# Side-Chain Swaps in a Minibinder Against CowN

The target is the N(2)-fixation sustaining protein CowN from Burkholderiales.

Target sequence: MNTVDRYRSFKGIDFDGQAARMIARIEAHTQGQNDPFWAYFFQRRNATEGMRYDDQLLLSSFVNQIRELLEARHDETGLAWLDQLETECF

Starting binder sequence: SEEERYREFAQEAYNALLAQRGSKYGLSKSRAIHAARRYAENFYRQFGSRELADRLFDFLIREFLQ

Folding the sequences together gives this model.
Amino acid sequence: MNTVDRYRSFKGIDFDGQAARMIARIEAHTQGQNDPFWAYFFQRRNATEGMRYDDQLLLSSFVNQIRELLEARHDETGLAWLDQLETECF
Amino acid sequence: SEEERYREFAQEAYNALLAQRGSKYGLSKSRAIHAARRYAENFYRQFGSRELADRLFDFLIREFLQ
């Protein structure tokens, strides 16, 4: 009865699909596929073998690389959005 | 094979958190706890083993919150 659900779903945290929208923004910044890290990032999202990342795990695992990307692209709206996600969901 | 999946998953999780801790932004204790839970939850969803998911959580907590 009193067992806390250690594995609570992220559904309440990402109710509006905010993680998927942030990933779409990252994809827009990384089109051209000239960086092996971003190729790895999207491969892990769609992996059929080994570790597969859901969208919130992807964002939280690589939040610092995402921040560097958004800074390099001067994406102030994306940076503000990432900060909000870190505060509310990470 | 399940133990092999655990080792692969745990290594990926450990490396990701270690990279965050070493970055210029760092890794707070709160974020480490949340990440450990997310990795364990993700493992449980993919492989169905509560025992191994709990082991993963405990491992990450031990490595990053000591």

All structures and binding effects described here are computed, and none has been measured.

## The binder's loop and the contacts near the target's termini

The first mutant changes serine 30 to arginine in helix 2 of the starting binder, which serves as the template until a mutant outranks it. Ser30 has no lasting contact with the target. The swap is predicted to be neutral and is not kept. Arg30 only grazes target Glu86, Thr87 and Phe90, probably too lightly to matter, while binder Arg50 gains a hydrogen bond to target Thr3.

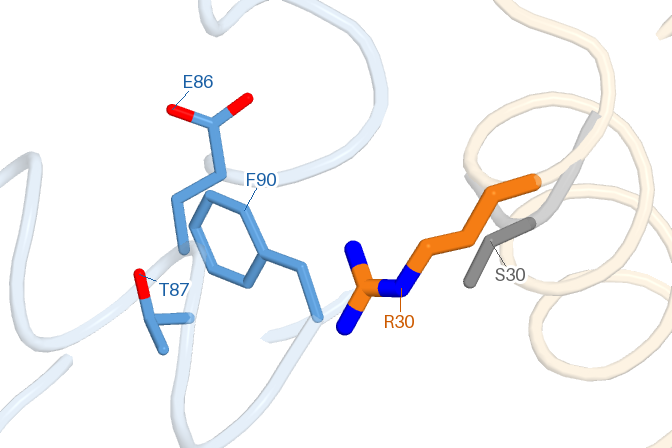
Serine 30 to arginine, with the old side chain in gray, the new one in orange, and target Glu86, Thr87 and Phe90 in blue. Only one of the repeated predictions is pictured each time, with dashes for its possible hydrogen bonds; only those that persist from model to model count as bonds in the text.

In the binder's loop, tyrosine 25 to tryptophan is paired with glycine 26 to leucine. Tyr25 lies against target Asn64, Arg67 and Glu68 and hydrogen-bonds to Glu71, while Gly26 brushes target Asn64. Predicted affinity is lower, so the template stands. The mutant cannot be placed reliably on the target. Added bulk or the loss of glycine's flexibility could be responsible, but the swaps cannot be judged separately.

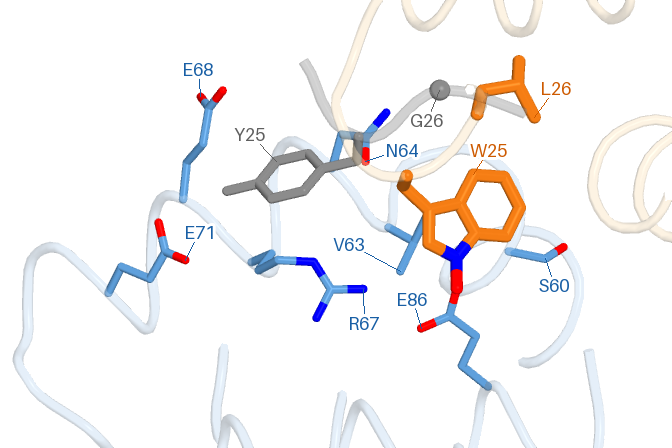
Tyrosine 25 to tryptophan and glycine 26 to leucine, near target Asn64, Arg67, Glu68 and Glu71.

Phenylalanine 57 to tyrosine adds a hydroxyl to a ring in binder helix 3 that rests on target Arg6. The mutant comes out level in the prediction and is set aside. Tyr57 holds no consistent contact, which suggests that the original one contributes little.

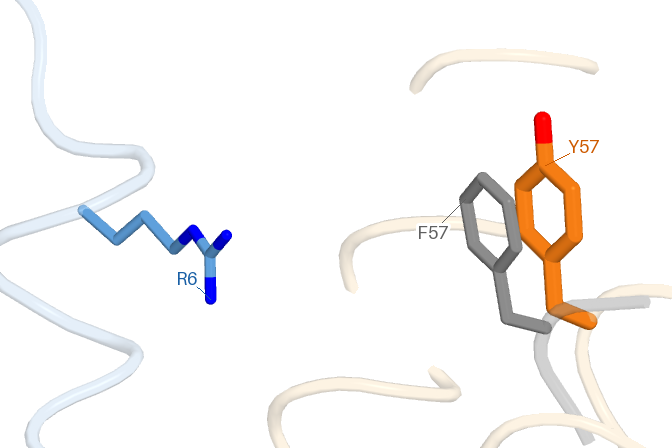
Phenylalanine 57 to tyrosine, beside target Arg6.

Arginine 37 to serine shortens a side chain in binder helix 2 that only just reaches target Arg6. Predicted affinity is essentially unchanged, and the template stays. Ser37 makes the same marginal contact, so neither length nor positive charge seems necessary here.

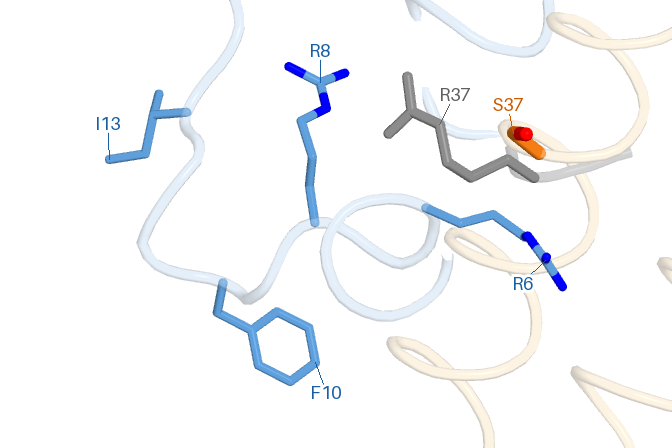
Arginine 37 to serine, with target Arg6, Arg8, Phe10 and Ile13.

The next mutant combines arginine 37 to leucine with arginine 50 to alanine. Binder Arg37 skims target Arg6, and binder Arg50, in helix 3, leans on target Tyr7. Together the swaps are predicted to be neutral, and neither is retained. Leu37 settles against target Arg6 and Tyr7, and Ala50 against target Thr3. The new packing may simply offset what is given up.

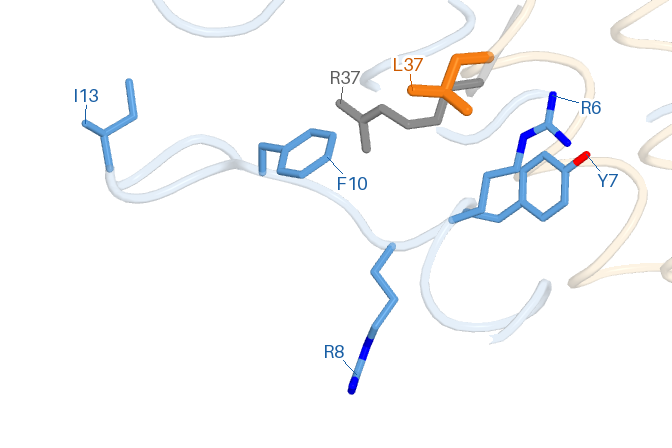
Arginine 37 to leucine, with target Arg6, Tyr7 and their neighbors.

Tyrosine 25 to arginine and glutamate 41 to lysine both make the binder more positive. Tyr25 contacts the target helix from Asn64 to Glu71, and Glu41, in binder helix 2, touches target Tyr7. This mutant comes out behind in the prediction and is dropped. Its binding geometry is uncertain. Repulsion from target Arg67 or Arg6 is conceivable, as is a need for Tyr25, which both loop mutants remove alongside a second swap.

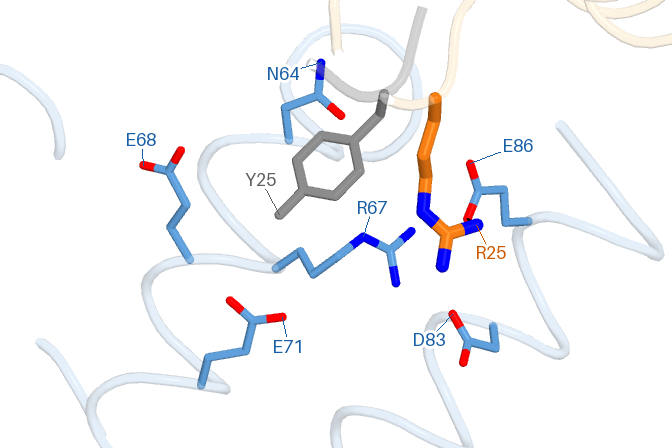
Tyrosine 25 to arginine, facing target Asn64, Arg67, Glu68 and Glu71.

In binder helix 1, glutamine 20 to isoleucine replaces an amide that hydrogen-bonds to the backbone of target Ser60 and Ser61. The swap is predicted to be deleterious, and Gln20 stays. No dependable structure of the complex emerges, but a hydrocarbon side chain cannot make those bonds, which is a plausible cause.

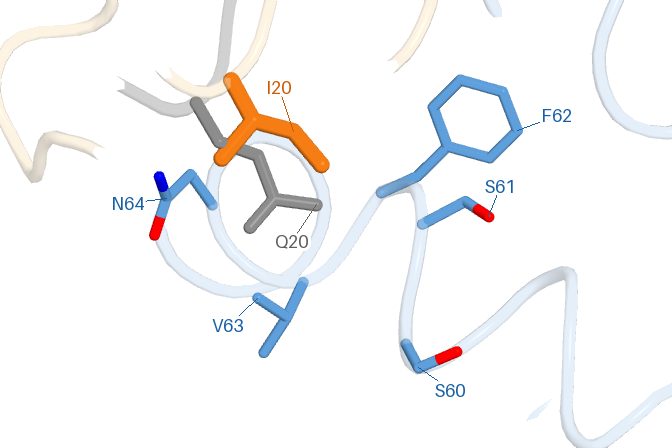
Glutamine 20 to isoleucine, beside target Ser60 through Asn64.

Glutamine 46 to isoleucine is tried together with alanine 53 to lysine. Gln46, in binder helix 2, lies along target Arg52 and hydrogen-bonds to its backbone, while Ala53, in helix 3, sits against target Tyr7. The pair has lower predicted affinity and is discarded. How it docks is unresolved. Either a lost hydrogen bond or crowding of target Tyr7 by the lysine could account for the decline.

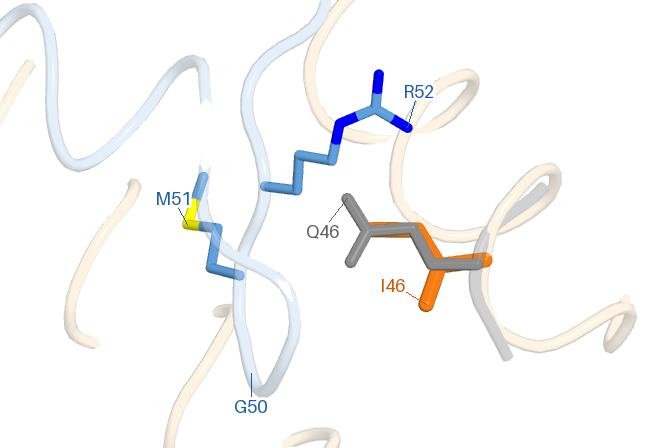
Glutamine 46 to isoleucine, with target Gly50, Met51 and Arg52.

## Binder helix 2 against target Leu57, Ser60 and Phe90

Histidine 34 to phenylalanine and tyrosine 39 to alanine both alter binder helix 2. His34 rests on target Phe90, while Tyr39 covers target Met51, Tyr53 and Leu57 and hydrogen-bonds to Ser61. The mutant comes out ahead in the prediction and becomes the template.

Phe34 reaches target Phe15, Ser60 and Phe90, whereas Ala39 hardly meets target Leu57. Binder Phe9 now contacts target Tyr53 and Leu57, and binder Gln20 contacts target Asn64. Binder Glu12 lets go of target Tyr40 and Met51, and binder Arg38 loses its hydrogen bond to the backbone of target Cys89. Better nonpolar packing may outweigh these losses, although this mutant alone cannot assign the credit to either swap.

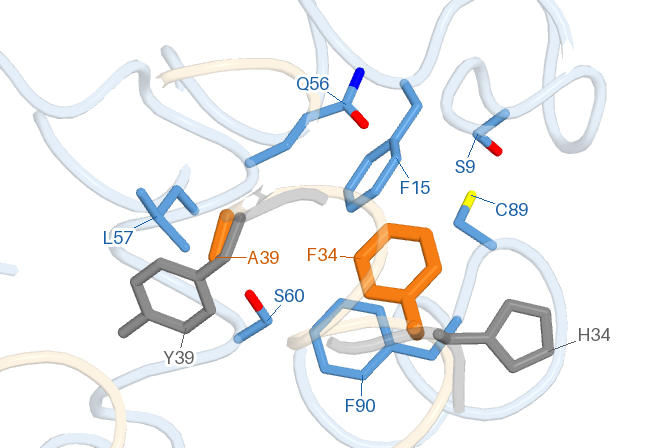
Histidine 34 to phenylalanine and tyrosine 39 to alanine, with target Phe15, Leu57, Ser60 and Phe90.

Alanine 35 to valine enlarges a helix 2 side chain that touches target Ser60. Predicted affinity is higher, and Val35 joins the template. It meets the same serine, while binder Gln20 loses its contacts with target Asn64 and binder Lys24 its salt bridge to target Glu71. Valine may fill the space more snugly, but the contacts alone do not explain the gain.

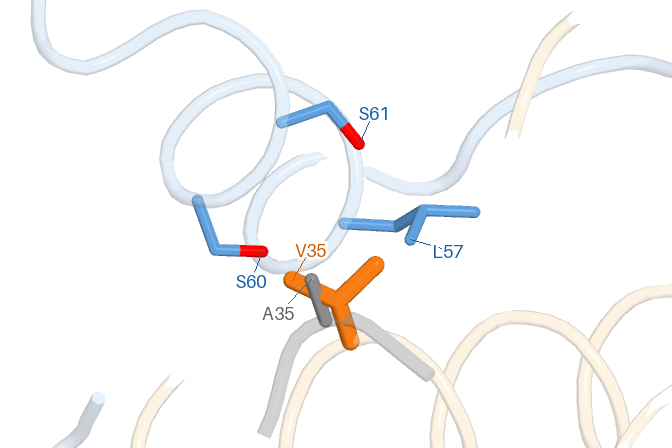
Alanine 35 to valine, with target Leu57, Ser60 and Ser61.

One helical turn along, arginine 38 to phenylalanine exchanges a charge for a ring. Binder Arg38 forms salt bridges with target Asp16 and Asp54, hydrogen-bonds to Ser9, and lies across Asp54, Gln56 and Leu57. The swap is predicted to be deleterious and is not adopted. Phe38 fits against target Gln56, Leu57 and Ser60. The binder's loop gains contacts, while its Phe34 and Ala40 lose some. The likeliest cost is that the target aspartates lose their positive partner.

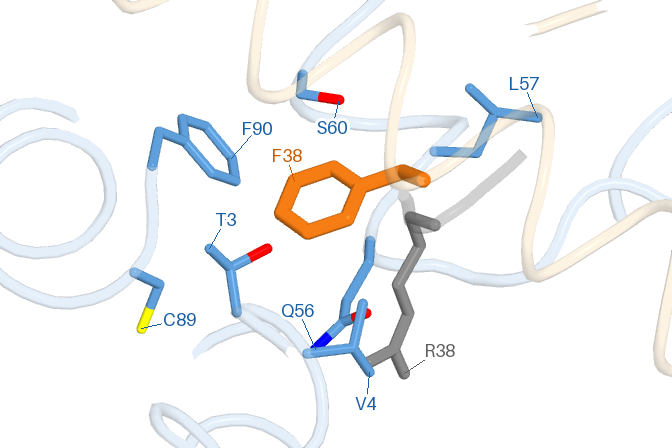
Arginine 38 to phenylalanine, with target Gln56, Leu57, Ser60, Cys89 and Phe90.

Phenylalanine 34 to histidine restores the binder's starting residue at a site where the template touches target Gln56, Ser60, Cys89 and Phe90. Predicted affinity is much lower, so Phe34 remains. His34 contacts target Cys89 and Phe90 and hydrogen-bonds to the Cys89 backbone, but misses Gln56 and Ser60. This reversal isolates position 34 and suggests that broad packing by a nonpolar ring is worth more here than a hydrogen bond.

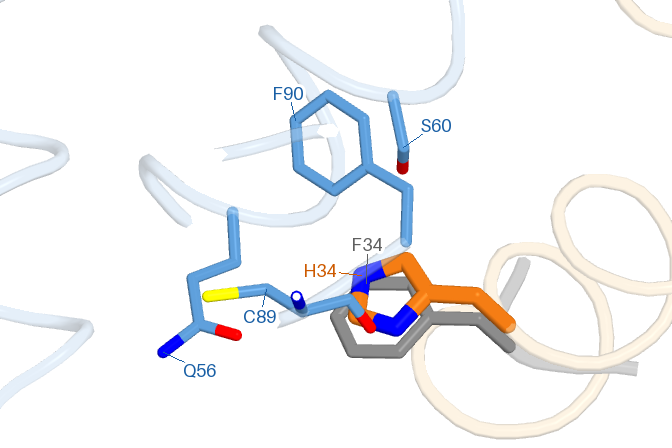
Phenylalanine 34 to histidine, among target Gln56, Ser60, Cys89 and Phe90.

Arginine 38 to asparagine puts a short, neutral amide in place of the binder's partner for target Asp16 and Asp54. The mutant comes out far behind in the prediction, and the template is unchanged. Asn38 hydrogen-bonds to target Ser60 and the Gln56 backbone and still touches Leu57. Binder Arg45 picks up a salt bridge to target Asp54, apparently without compensating. As with phenylalanine at this site, the inference is that arginine's charge and reach are hard to replace.

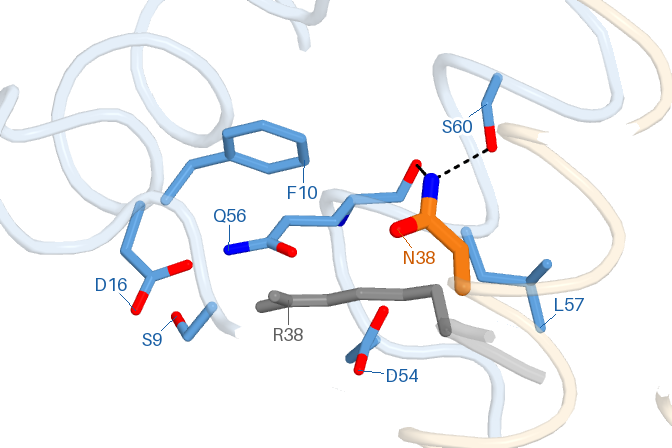
Arginine 38 to asparagine, with target Ser9, Asp16, Asp54, Gln56 and Ser60.

## Binder helices 1 and 2 along target Met51 to Ser61

Glutamine 20 to tyrosine introduces a ring where the binder hydrogen-bonds to the backbone of target Ser60 and Ser61. The swap is predicted to be strongly deleterious and is left behind. The modelled placement is too doubtful to supply contacts. Since neither isoleucine nor tyrosine substitutes, the site probably calls for the shape and bonding pattern of a slender amide.

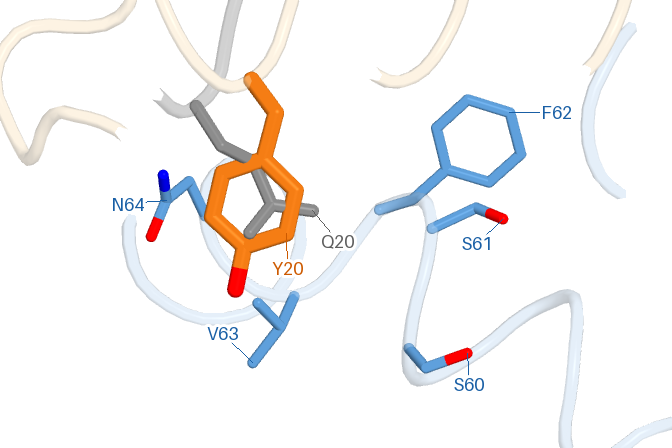
Glutamine 20 to tyrosine, beside target Ser60 through Asn64.

With phenylalanine 34 to lysine, a flexible, charged chain replaces the binder ring lodged among target Gln56, Ser60, Cys89 and Phe90. Predicted affinity is far lower, and the template keeps Phe34. Of those partners, Lys34 retains only Phe90, bonding to its backbone. New contacts from the binder's loop do not make up the difference. Like histidine, lysine seems to sacrifice too much packing for a polar interaction.

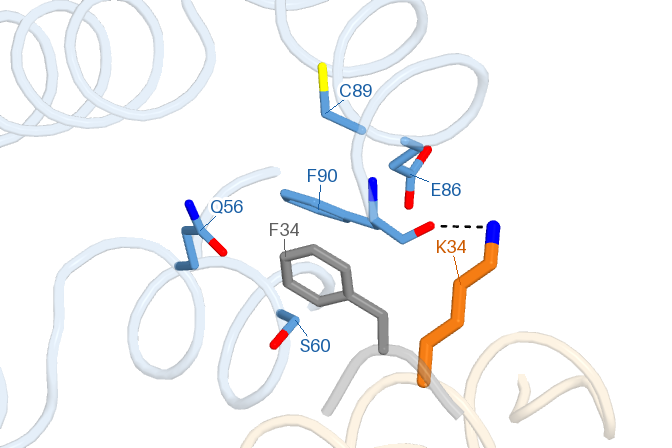
Phenylalanine 34 to lysine, with target Gln56, Ser60, Glu86, Cys89 and Phe90.

Asparagine 42 to phenylalanine alters a residue in binder helix 2 that sits against target Asp54 and Leu57 and hydrogen-bonds to both the side chain and backbone of that aspartate. In the prediction, this mutant comes out far behind, so it is not kept. Phe42 spreads over target Met51, Arg52, Tyr53 and Leu57, and the binder's loop gains contacts. However, binder Phe43 parts from target Met51, and binder Gln46 from target Arg52. The ring appears both to forfeit well-placed hydrogen bonds and to displace its neighbors.

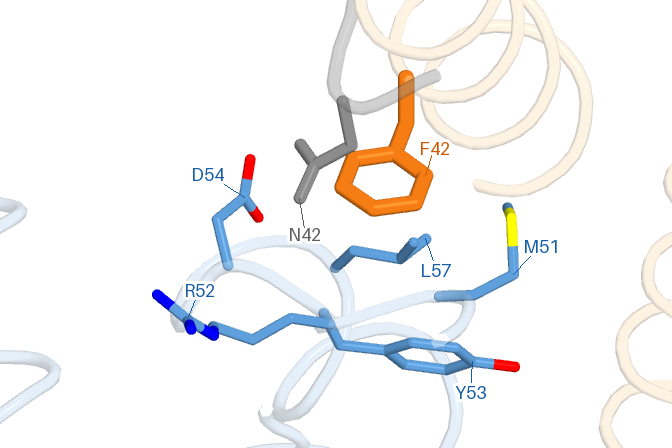
Asparagine 42 to phenylalanine, with target Met51 through Asp54 and Leu57.

Alanine 13 to isoleucine extends a side chain in binder helix 1 that scarcely reaches target Tyr53. The swap is predicted to be beneficial, and the mutant becomes the template. Ile13 nestles against target Tyr53 and Leu57. It probably buries nonpolar surface that alanine leaves open, on residues that binder Tyr39 once contacted.

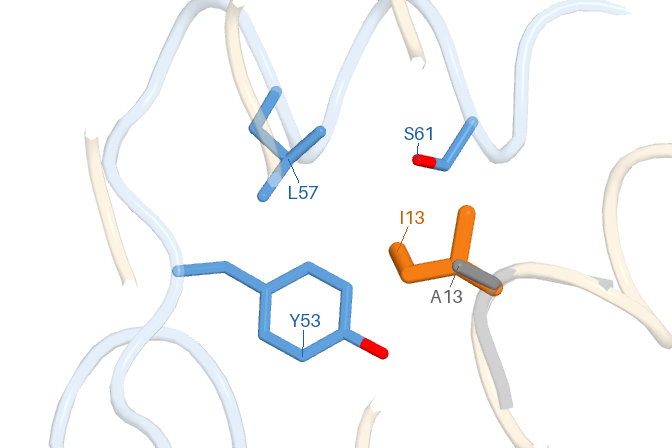
Alanine 13 to isoleucine, with target Tyr53, Leu57 and Ser61.

## Binder helices 2 and 3 at target Leu57, Arg6 and Tyr7

Alanine 39 to arginine is combined with aspartate 54 to asparagine. Binder Ala39 now rests on target Leu57, while the binder's own Asp54, in helix 3, forms a salt bridge with target Arg6 and hydrogen bonds with Tyr7. Predicted affinity is much lower, and neither swap is carried forward. The bound arrangement cannot be trusted. A large charged group beside a leucine and the loss of a salt bridge are both reasonable suspects.

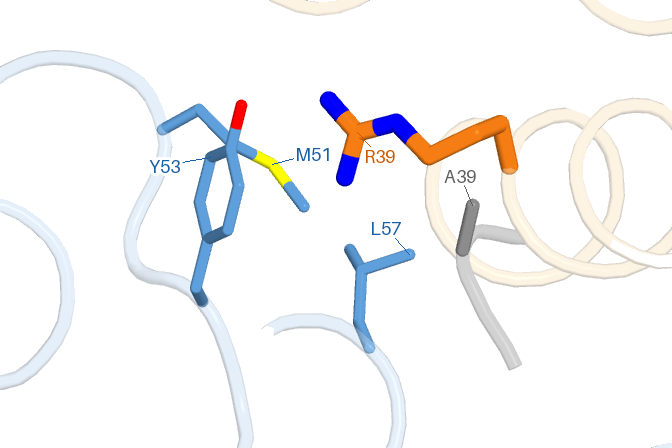
Alanine 39 to arginine, with target Met51, Tyr53 and Leu57.

Phenylalanine 57 to tyrosine is tried again in the current template, where the binder's ring lies against target Tyr7. The swap is predicted to be neutral, leaving the template as it is. Tyr57 again finds no stable partner, consistent with a minor role for this position.

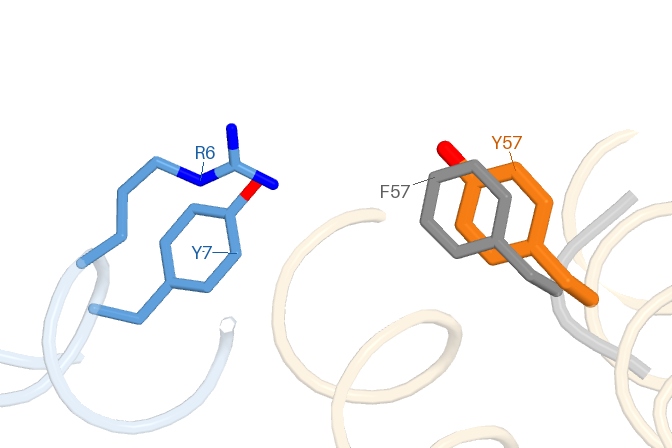
Phenylalanine 57 to tyrosine, near target Arg6 and Tyr7.

## The interface as a whole

The best design carries alanine 13 to isoleucine, histidine 34 to phenylalanine, alanine 35 to valine and tyrosine 39 to alanine. It comes out far ahead of the starting binder in the prediction, and its interface is modelled with confidence.

Final binder sequence: SEEERYREFAQEIYNALLAQRGSKYGLSKSRAIFVARRAAENFYRQFGSRELADRLFDFLIREFLQ

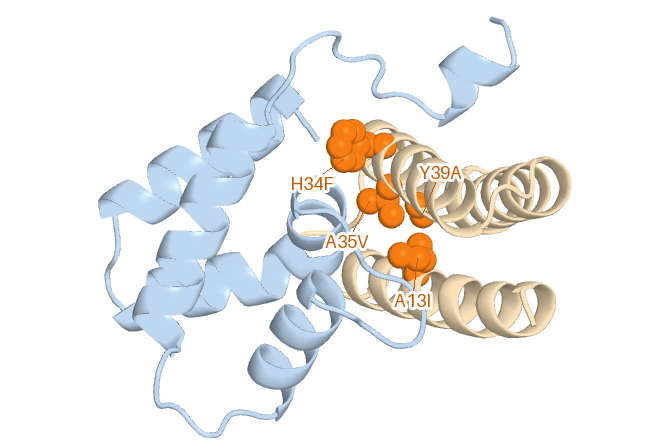
The final complex, with the target in pale blue, the binder in pale orange, and the side chains that differ from the start as orange spheres.

Against CowN, the predictions favor nonpolar packing interspersed with specific polar contacts. Binder position 34 does best with phenylalanine, spanning target Gln56, Ser60, Cys89 and Phe90. Branched hydrocarbons outperform alanine at binder position 35, against target Ser60, and at position 13, against target Tyr53 and Leu57. Alanine at binder position 39 is compatible with this arrangement, though its own contribution is never isolated.

The favored polar residues on the binder are Gln20 for the backbone of target Ser60 and Ser61, Arg38 for target Asp16 and Asp54, and Asn42 for target Asp54. Keeping binder Tyr25, Gly26, Glu41, Gln46, Ala53 and Asp54 also looks prudent, but that evidence comes only from paired swaps. Binder positions 30, 37, 50 and 57 appear indifferent to the changes tried.

The predictions disfavor polar or charged replacements for binder Phe34, removal of the charge at position 38, and hydrophobic or aromatic groups in place of the amides at positions 20 and 42. They favor adding nonpolar bulk where a small side chain already faces the target and has no hydrogen bond or salt bridge of its own to lose.